# Editing a minibinder against a peptidyl-prolyl isomerase

The target is a peptidyl-prolyl cis-trans isomerase from Betaproteobacteria.

Target sequence: MTTSATPSDLPVVQAGSFLTLHYRLAGPAGDVINTFNEKPATLSLGAGELSPAMEDKLIGLAEGTHTTFELPAGEAFGERNPDMMQWVARKLMNELGDPHEQYTAGDVVQFPTPDGSGSYAGAVVQVREDGAVLFDFNHPLAGQPVTFEVKLIGVL

Starting binder: SNADSYLFFLFVDGKGDVEIFGESDPDPSEDLIDEVYEVAEEAIENIDDNEYEKETDDYSFKALALRDEFGNIHMMIIVAKKK

Here is the predicted structure of the unmutated complex.
Amino acid sequence: MTTSATPSDLPVVQAGSFLTLHYRLAGPAGDVINTFNEKPATLSLGAGELSPAMEDKLIGLAEGTHTTFELPAGEAFGERNPDMMQWVARKLMNELGDPHEQYTAGDVVQFPTPDGSGSYAGAVVQVREDGAVLFDFNHPLAGQPVTFEVKLIGVL
Amino acid sequence: SNADSYLFFLFVDGKGDVEIFGESDPDPSEDLIDEVYEVAEEAIENIDDNEYEKETDDYSFKALALRDEFGNIHMMIIVAKKK
């Protein structure tokens, strides 16, 4: 029985890998996330921290890779769903957010989750005379092309 | 009339449990509340896209996933239309 000695291998991203990396997510309007001027991020593949489409781009990359992916519209964050446009009554807006907040078409409003773990966003499309607000609750990159730049620092 | 829709905002915690934290009707029936929770739990298990639909005897439901900046579902909107 013989065992082949393998030359040095770089760690390669696979399902379940734990990564240290820099990354940038950008749409046509600019960066949504960019770590390159900050501390590197860590993430675990398969933990729901990135969309599956973005995680799939990372599979097979070697430690030390610096590359950029261009994901076509709809690949990373899906298509826009018109049913995500909902009229929200002023009374309900006061319950979900700050009752003194004024809403203007074009605003993007961040609502904290009740447990404080995150937030969700709604874009104000229109404000009605009775104070109701038409929100667009689609992800801002839904239906948009995405630039995903990655620099892998560590792969475990 | 058929213009009557009930809107519910639900939080989905890290364990997958759901909680209504905003609702358009100040006094929804207990039966509607129970059905909303059932729809929300089913939607978490079955939502393939951003949308899940269910019909009951009294209501048509649509559950809409709200995703954070990382694509995770942390919130849902449930629209109930009385039949």

All structures and binding outcomes here are computed predictions, not measurements.

## 1. F9T, D68N, I77D

Binder Phe9 rests on target Leu92, Leu96 and Phe137, binder Ile77 shares Phe137, and binder Asp68 grazes target Ser119 and His139. The mutant is strongly disfavored by the calculation, so the starting design remains the running best. No reliable pose emerges, plausibly because two polar replacements face a hydrophobic patch.

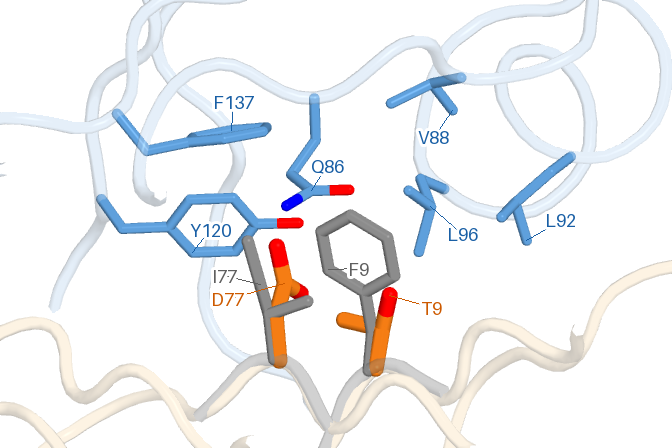
F9T and I77D overlaid on the earlier pose, with old side chains gray, new ones orange, and target residues including Leu92, Leu96 and Phe137 blue. Each close-up shows one of several predicted models, with close polar atoms joined by dashes; some don't hold up in repeat predictions, and the text doesn't count them.

## 2. L7Q, D68N

Binder Leu7 lies against target Leu92, while binder Asp68 makes only marginal contact. The pair is expected to enhance affinity greatly and becomes the running best. Gln7 hydrogen-bonds to target Gln86 and the Trp87 backbone, whereas Asn68 stays peripheral. Binder Asp25 gains a salt bridge to target Lys91, and binder Asn50 bonds to the target backbone. These polar links may explain the gain.

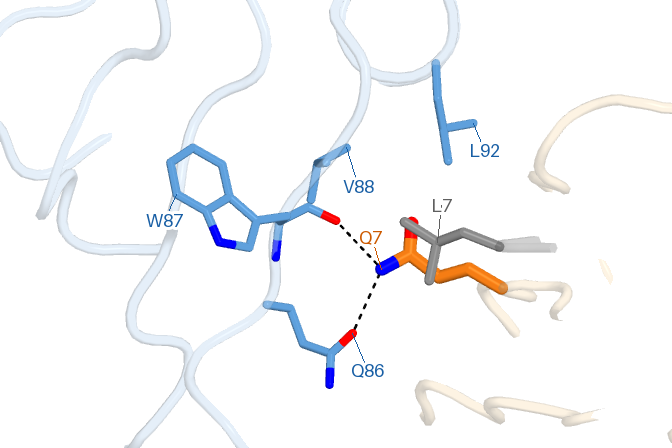
L7Q beside target Gln86, Trp87 and Leu92.

## 3. D49N, F70L, N72G

Binder Asp49 skims target Glu79 and Asn81. Binder Phe70 sits against target Tyr23, Ile33, Glu49 and Leu50, and binder Asn72 bonds to the backbone of target Gly48. The edits are predicted to be beneficial, and all three carry forward.

Asn49 bonds to the target's Glu79 backbone, Leu70 keeps the hydrophobic contacts and a backbone bond to target Ser51, and Gly72 pairs backbones with target Glu49. Smaller side chains may let this loop settle closer.

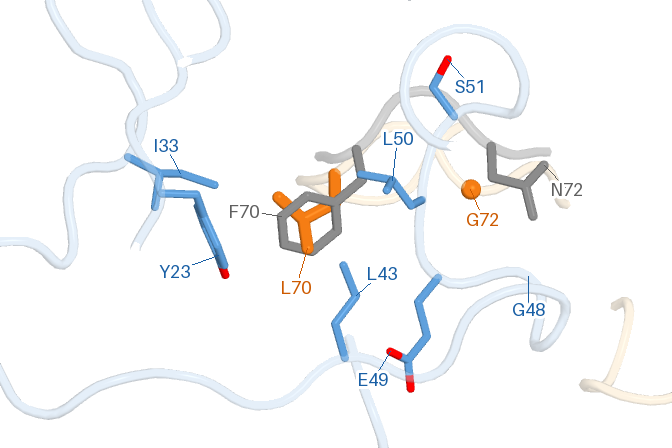
F70L and N72G among target Tyr23, Ile33, Glu49 and Leu50.

## 4. E23R, A65P, N68D

All three binder residues are peripheral: Glu23 near target Glu95, Ala65 near target Met84, and Asn68 near target Glu49 and Ser119. The mutant is predicted to be neutral and is not kept. Arg23 gains a backbone hydrogen bond with Glu95, perhaps offsetting contacts lost elsewhere. Tolerance of Asp68 hints that L7Q mattered more in mutant 2.

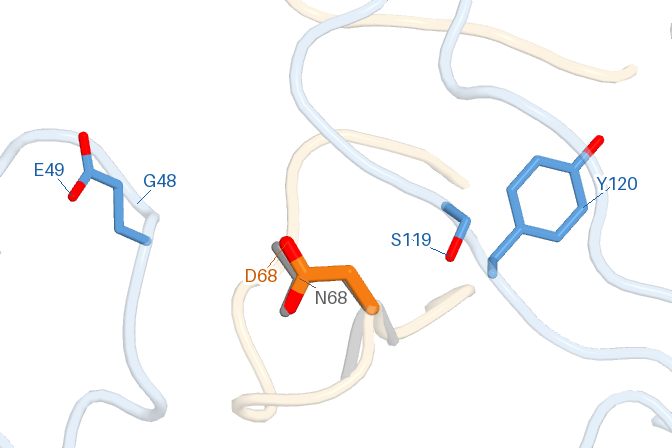
N68D near target Gly48, Glu49, Ser119 and Tyr120.

## 5. G14Q, G71M, I73Y

Binder Gly14, Gly71 and Ile73 lightly brush the target stretch from Gly46 to Pro52. The edits are expected to reduce affinity sharply and are dropped. The binder shifts, Met71 meets target Gly118, and binder Asn49 and Asn50 lose bonds to the target backbone. The loops may lack room for larger residues.

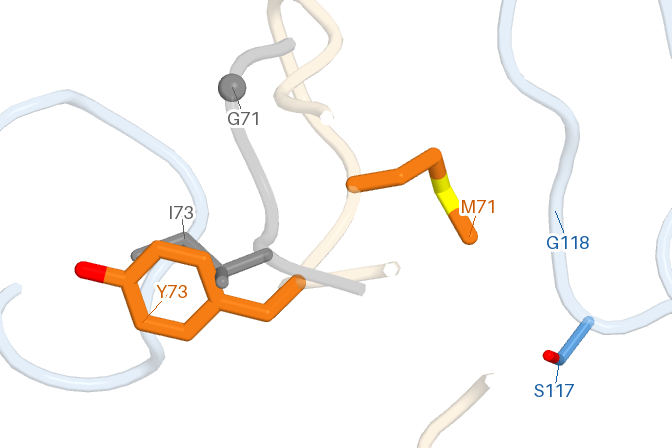
G71M and I73Y near target Ser117 and Gly118, with the old binder overlaid on the new pose.

## 6. F9I, K62L, G71E

Binder Phe9 covers the hydrophobic patch, binder Lys62 forms a salt bridge with target Asp83, and binder Gly71 skims target Glu49. The calculation disfavors the mutant, leaving the running best unchanged. In a shifted pose, Ile9 misses target Phe137, Leu62 loses the charge pairing, and Glu71 finds no lasting partner. Any of these could contribute.

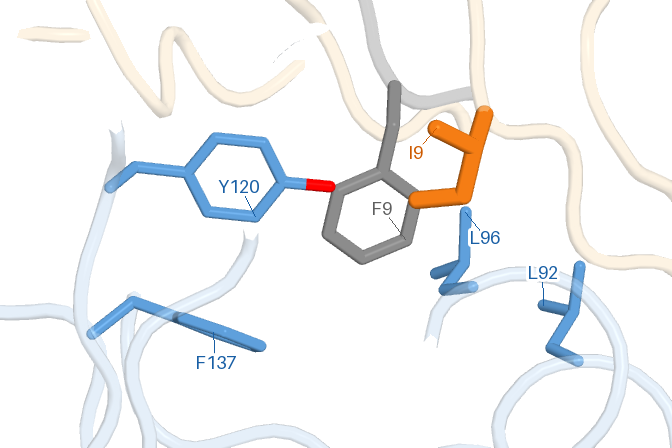
F9I beside target Leu92, Leu96 and Phe137.

## 7. A65V, L70Y, M76W

Binder Ala65 grazes target Met84, binder Leu70 contacts target Tyr23, Ile33 and Leu50, and binder Met76 lies on target Met84, Gln86 and Phe137. The set is predicted to be deleterious and is discarded. Val65 remains marginal, Tyr70 loses Leu50, and Trp76 holds no stable contact. The rings may fit less well than the aliphatic chains they replace.

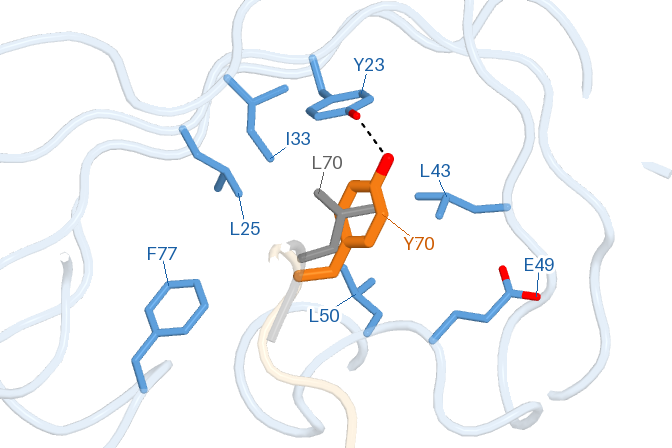
L70Y among target Tyr23, Ile33 and Leu50.

## 8. D31K, E69L, G72A

Binder Asp31 has no regular partner. Binder Glu69 makes backbone hydrogen bonds with target Ser119 and His139, as binder Gly72 does with target Glu49. Affinity is expected to fall steeply, so the running best stands. The complex cannot be placed with confidence. One possibility is that the loop needs a backbone conformation that suits glycine better than alanine.

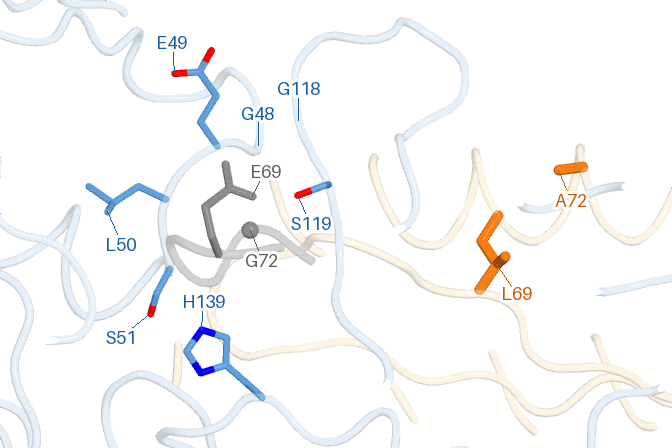
E69L and G72A overlaid on the earlier pose, near target Glu49, Ser119 and His139.

## 9. Q7I, G14K, R67Y

Binder Gln7 bonds to target Gln86 and Trp87, binder Gly14 skims target Ala47, and binder Arg67 bonds to the backbone of target Ala76 and Phe77. Strongly disfavored by the calculation, the mutant is set aside. Ile7 and Tyr67 still touch the target but lose those hydrogen bonds, and Lys14 has no steady partner. Packing alone seems a poor substitute here.

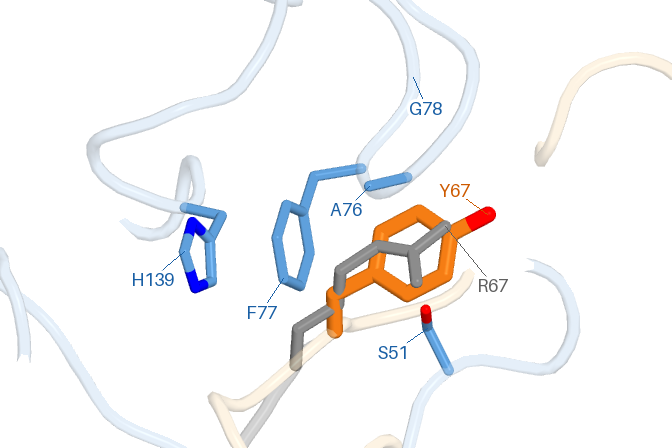
R67Y beside target Ala76, Phe77 and His139.

## 10. L66K, E69P

Binder Leu66 rests on target Tyr120 and Phe137, while binder Glu69 pairs backbones with target Ser119. The pair is predicted to be highly deleterious and is dropped. The pose moves, Lys66 bonds to the backbone of target Ala121 and Phe137, and Pro69 disengages. Proline lacks an amide hydrogen, and a charge among aromatic rings is probably costly too.

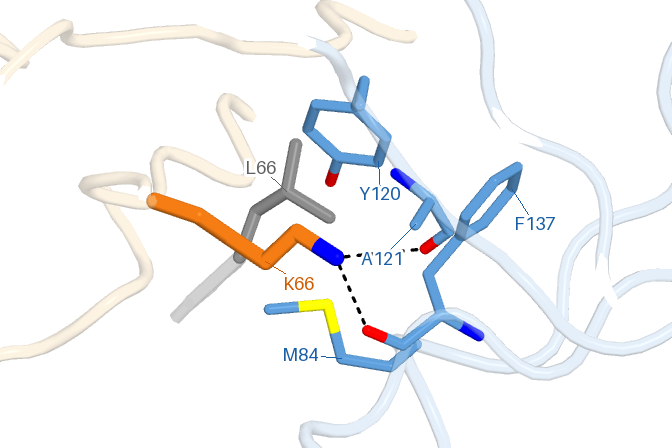
L66K near target Tyr120, Ala121 and Phe137.

## 11. F11E, G14K

Binder Phe11 lies across target Thr113, Pro114 and Asp115, and binder Gly14 grazes target Ala47. Predicted affinity is essentially unchanged, and neither edit is kept. Glu11 retains Pro114 and Asp115 despite the neighboring like charge, while Lys14 leans on Ala47. The ring may be dispensable, or the edits may compensate for each other.

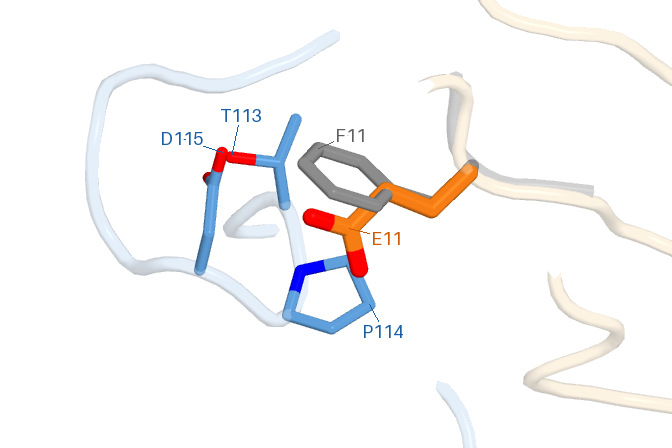
F11E against target Thr113, Pro114 and Asp115.

## 12. E23R, L66M, L70N

Binder Glu23 brushes target Leu92 and Glu95, binder Leu66 contacts target Tyr120 and Phe137, and binder Leu70 occupies the pocket by target Tyr23. The calculation heavily disfavors this mutant, and the running best holds. Arg23 stays marginal, Met66 trades Phe137 for target Met84, and Asn70 bonds to the target's Ser117 backbone as the pose shifts. Asparagine is probably too polar for the pocket.

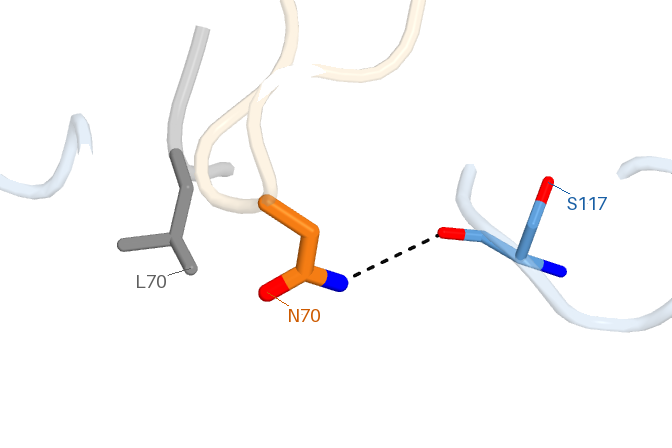
L70N near target Ser117, with the old binder overlaid on the new pose.

## 13. F21V, H74V, V79I

Binder Phe21 touches target Leu96, Pro114 and Tyr120, binder His74 just reaches target Thr113, and binder Val79 has no consistent contact. The mutant is expected to enhance affinity and becomes the running best.

Val21 keeps only Pro114, but Val74 settles on Thr113 and Tyr120, and Ile79 reaches target Gln86. Binder Phe9 adds target Val88, although binder Arg67 loses its bonds to the target backbone. Beta-branched residues suit strands, and this combination may seat the sheet more evenly.

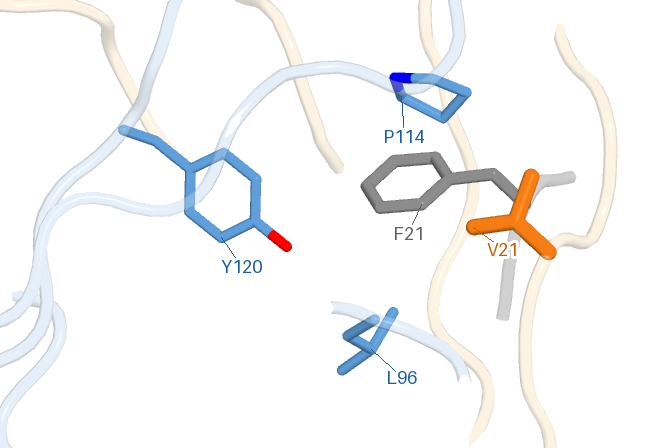
F21V beside target Leu96, Pro114 and Tyr120.

## 14. Q7V, L70W, I77W

Binder Gln7 bonds to target Gln86 and Trp87, binder Leu70 sits in its pocket, and binder Ile77 meets target Phe137. A large loss of affinity is predicted, so nothing carries forward. Val7 gives up the hydrogen bonds. Both tryptophans find packing partners, but binder Phe9 loses target Val88, Leu92 and Phe137, suggesting that Trp77 crowds it out.

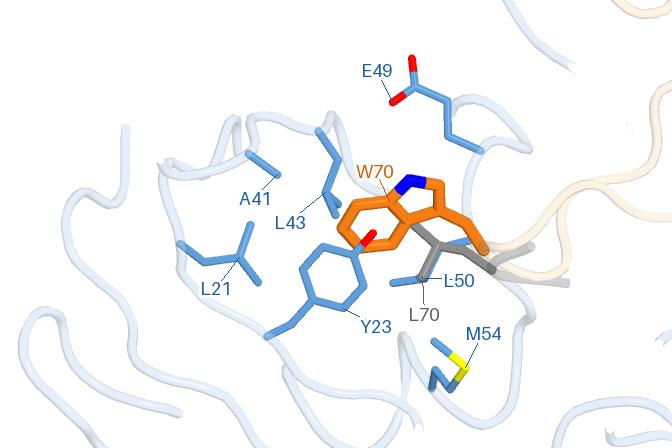
L70W among target Tyr23, Leu43 and Leu50.

## 15. V74F, M75E, I79M

Binder Val74 and Met75 share target Tyr120, with Val74 also on target Thr113, and binder Ile79 contacts target Gln86. The edits are predicted to be deleterious and are not retained. Phe74 disengages, Met79 only grazes Gln86, and Glu75 stays on Tyr120. Looser packing and a charge against the ring are plausible costs.

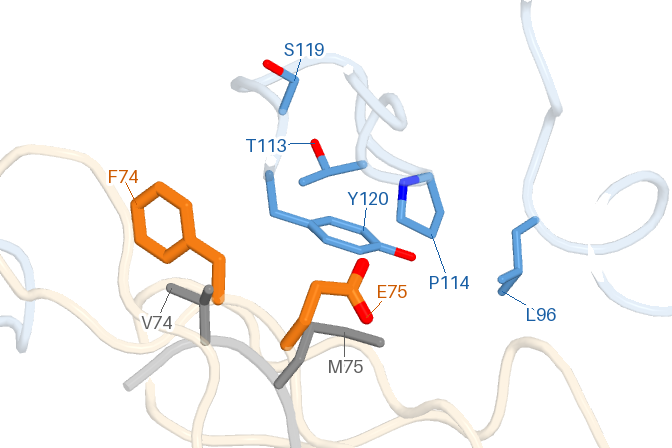
M75E and V74F near target Thr113, Pro114 and Tyr120.

## 16. L64N, G71L, V74S

Binder Leu64 lies on target Asp83 and Met84, binder Gly71 skims target Leu50 and Ser51, and binder Val74 touches target Thr113 and Tyr120. The mutant is expected to reduce affinity markedly and is discarded. Asn64 and Ser74 lose their packing, and Leu71 makes only glancing contact. Lost hydrophobic surface and a distorted loop could both contribute.

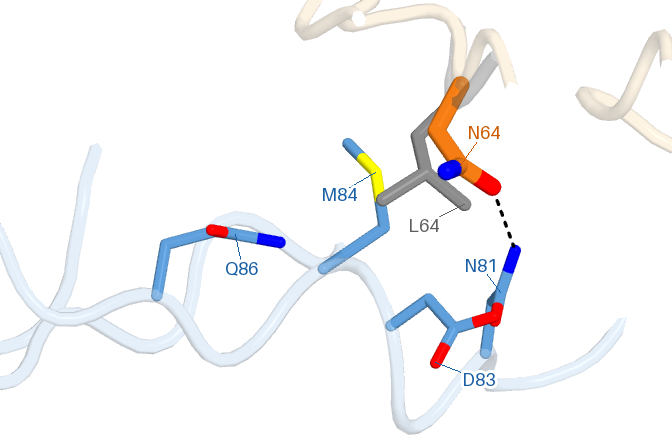
L64N beside target Asp83 and Met84.

## 17. K62R, I73H, M75D

Binder Lys62 pairs with target Asp83, binder Ile73 brushes target Gly48, and binder Met75 rests on target Tyr120. The calculation disfavors the set, which is dropped. The new residues keep those contacts, so local changes do not explain the result. Elsewhere, binder Val21 loses target Pro114 and binder Asp25 loses its salt bridge, which may matter.

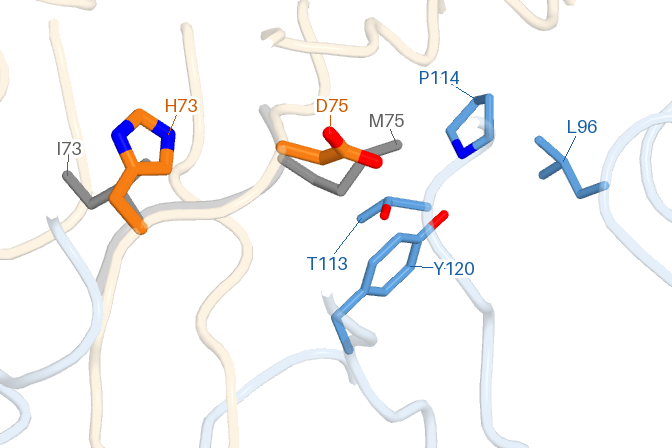
M75D and I73H with target Thr113, Pro114 and Tyr120.

## 18. V21F, G71V, I77T

Binder Val21 touches target Pro114, binder Gly71 grazes target Leu50 and Ser51, and binder Ile77 lies on target Phe137. The mutant is predicted to be severely deleterious and is not kept. No dependable pose is available to explain why. However, every mutant replacing Gly71 or Ile77 is disfavored, suggesting that these positions are sensitive.

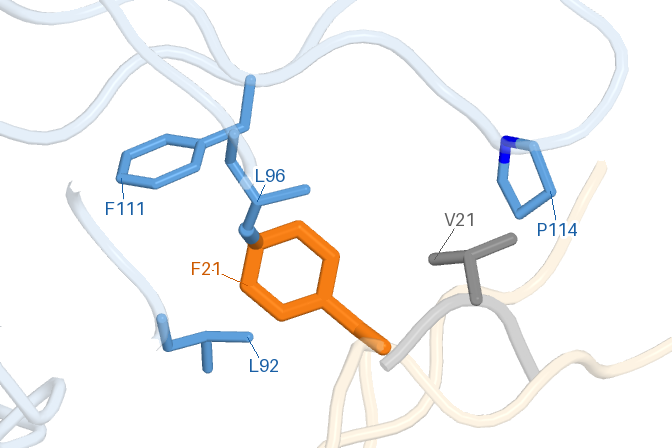
V21F with target Leu92, Leu96, Phe111 and Pro114.

## What the predictions favor

The overall best is mutant 13, strongly favored over the start by the calculation and with a confidently modelled interface. It carries L7Q, F21V, D49N, D68N, F70L, N72G, H74V and V79I.

Final binder: SNADSYQFFLFVDGKGDVEIVGESDPDPSEDLIDEVYEVAEEAIENIDNNEYEKETDDYSFKALALRNELGGIVMMIIIAKKK

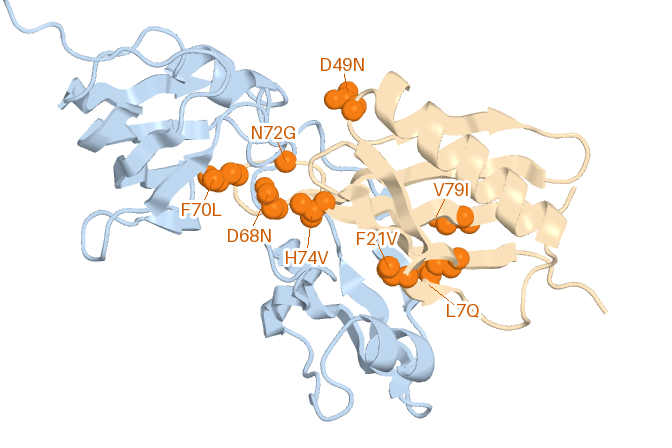
The final complex, with the target pale blue, the binder pale orange, and side chains that differ from the start as orange spheres.

Because the edits come in groups, preferences at single positions are inferences. The predictions favor a hydrophobic sheet face, with binder Phe9, Leu64, Leu66, Val74, Met75 and Ile77 covering target Met84, Leu92, Leu96, Tyr120 and Phe137. In the binder loop, they favor leucine at 70 against target Tyr23, Ile33 and Leu50, glycines at 71 and 72, and backbone hydrogen bonding at 69. Around this core they favor matched polar partners: binder Gln7 with target Gln86 and Trp87, binder Asp25 with target Lys91, and binder Lys62 with target Asp83. Binder position 11 appears more tolerant.

The predictions argue against polar or charged replacements on the hydrophobic face, tyrosine, tryptophan or asparagine at binder position 70, large rings at 74, 76 or 77, and added side chains at 71 or 72.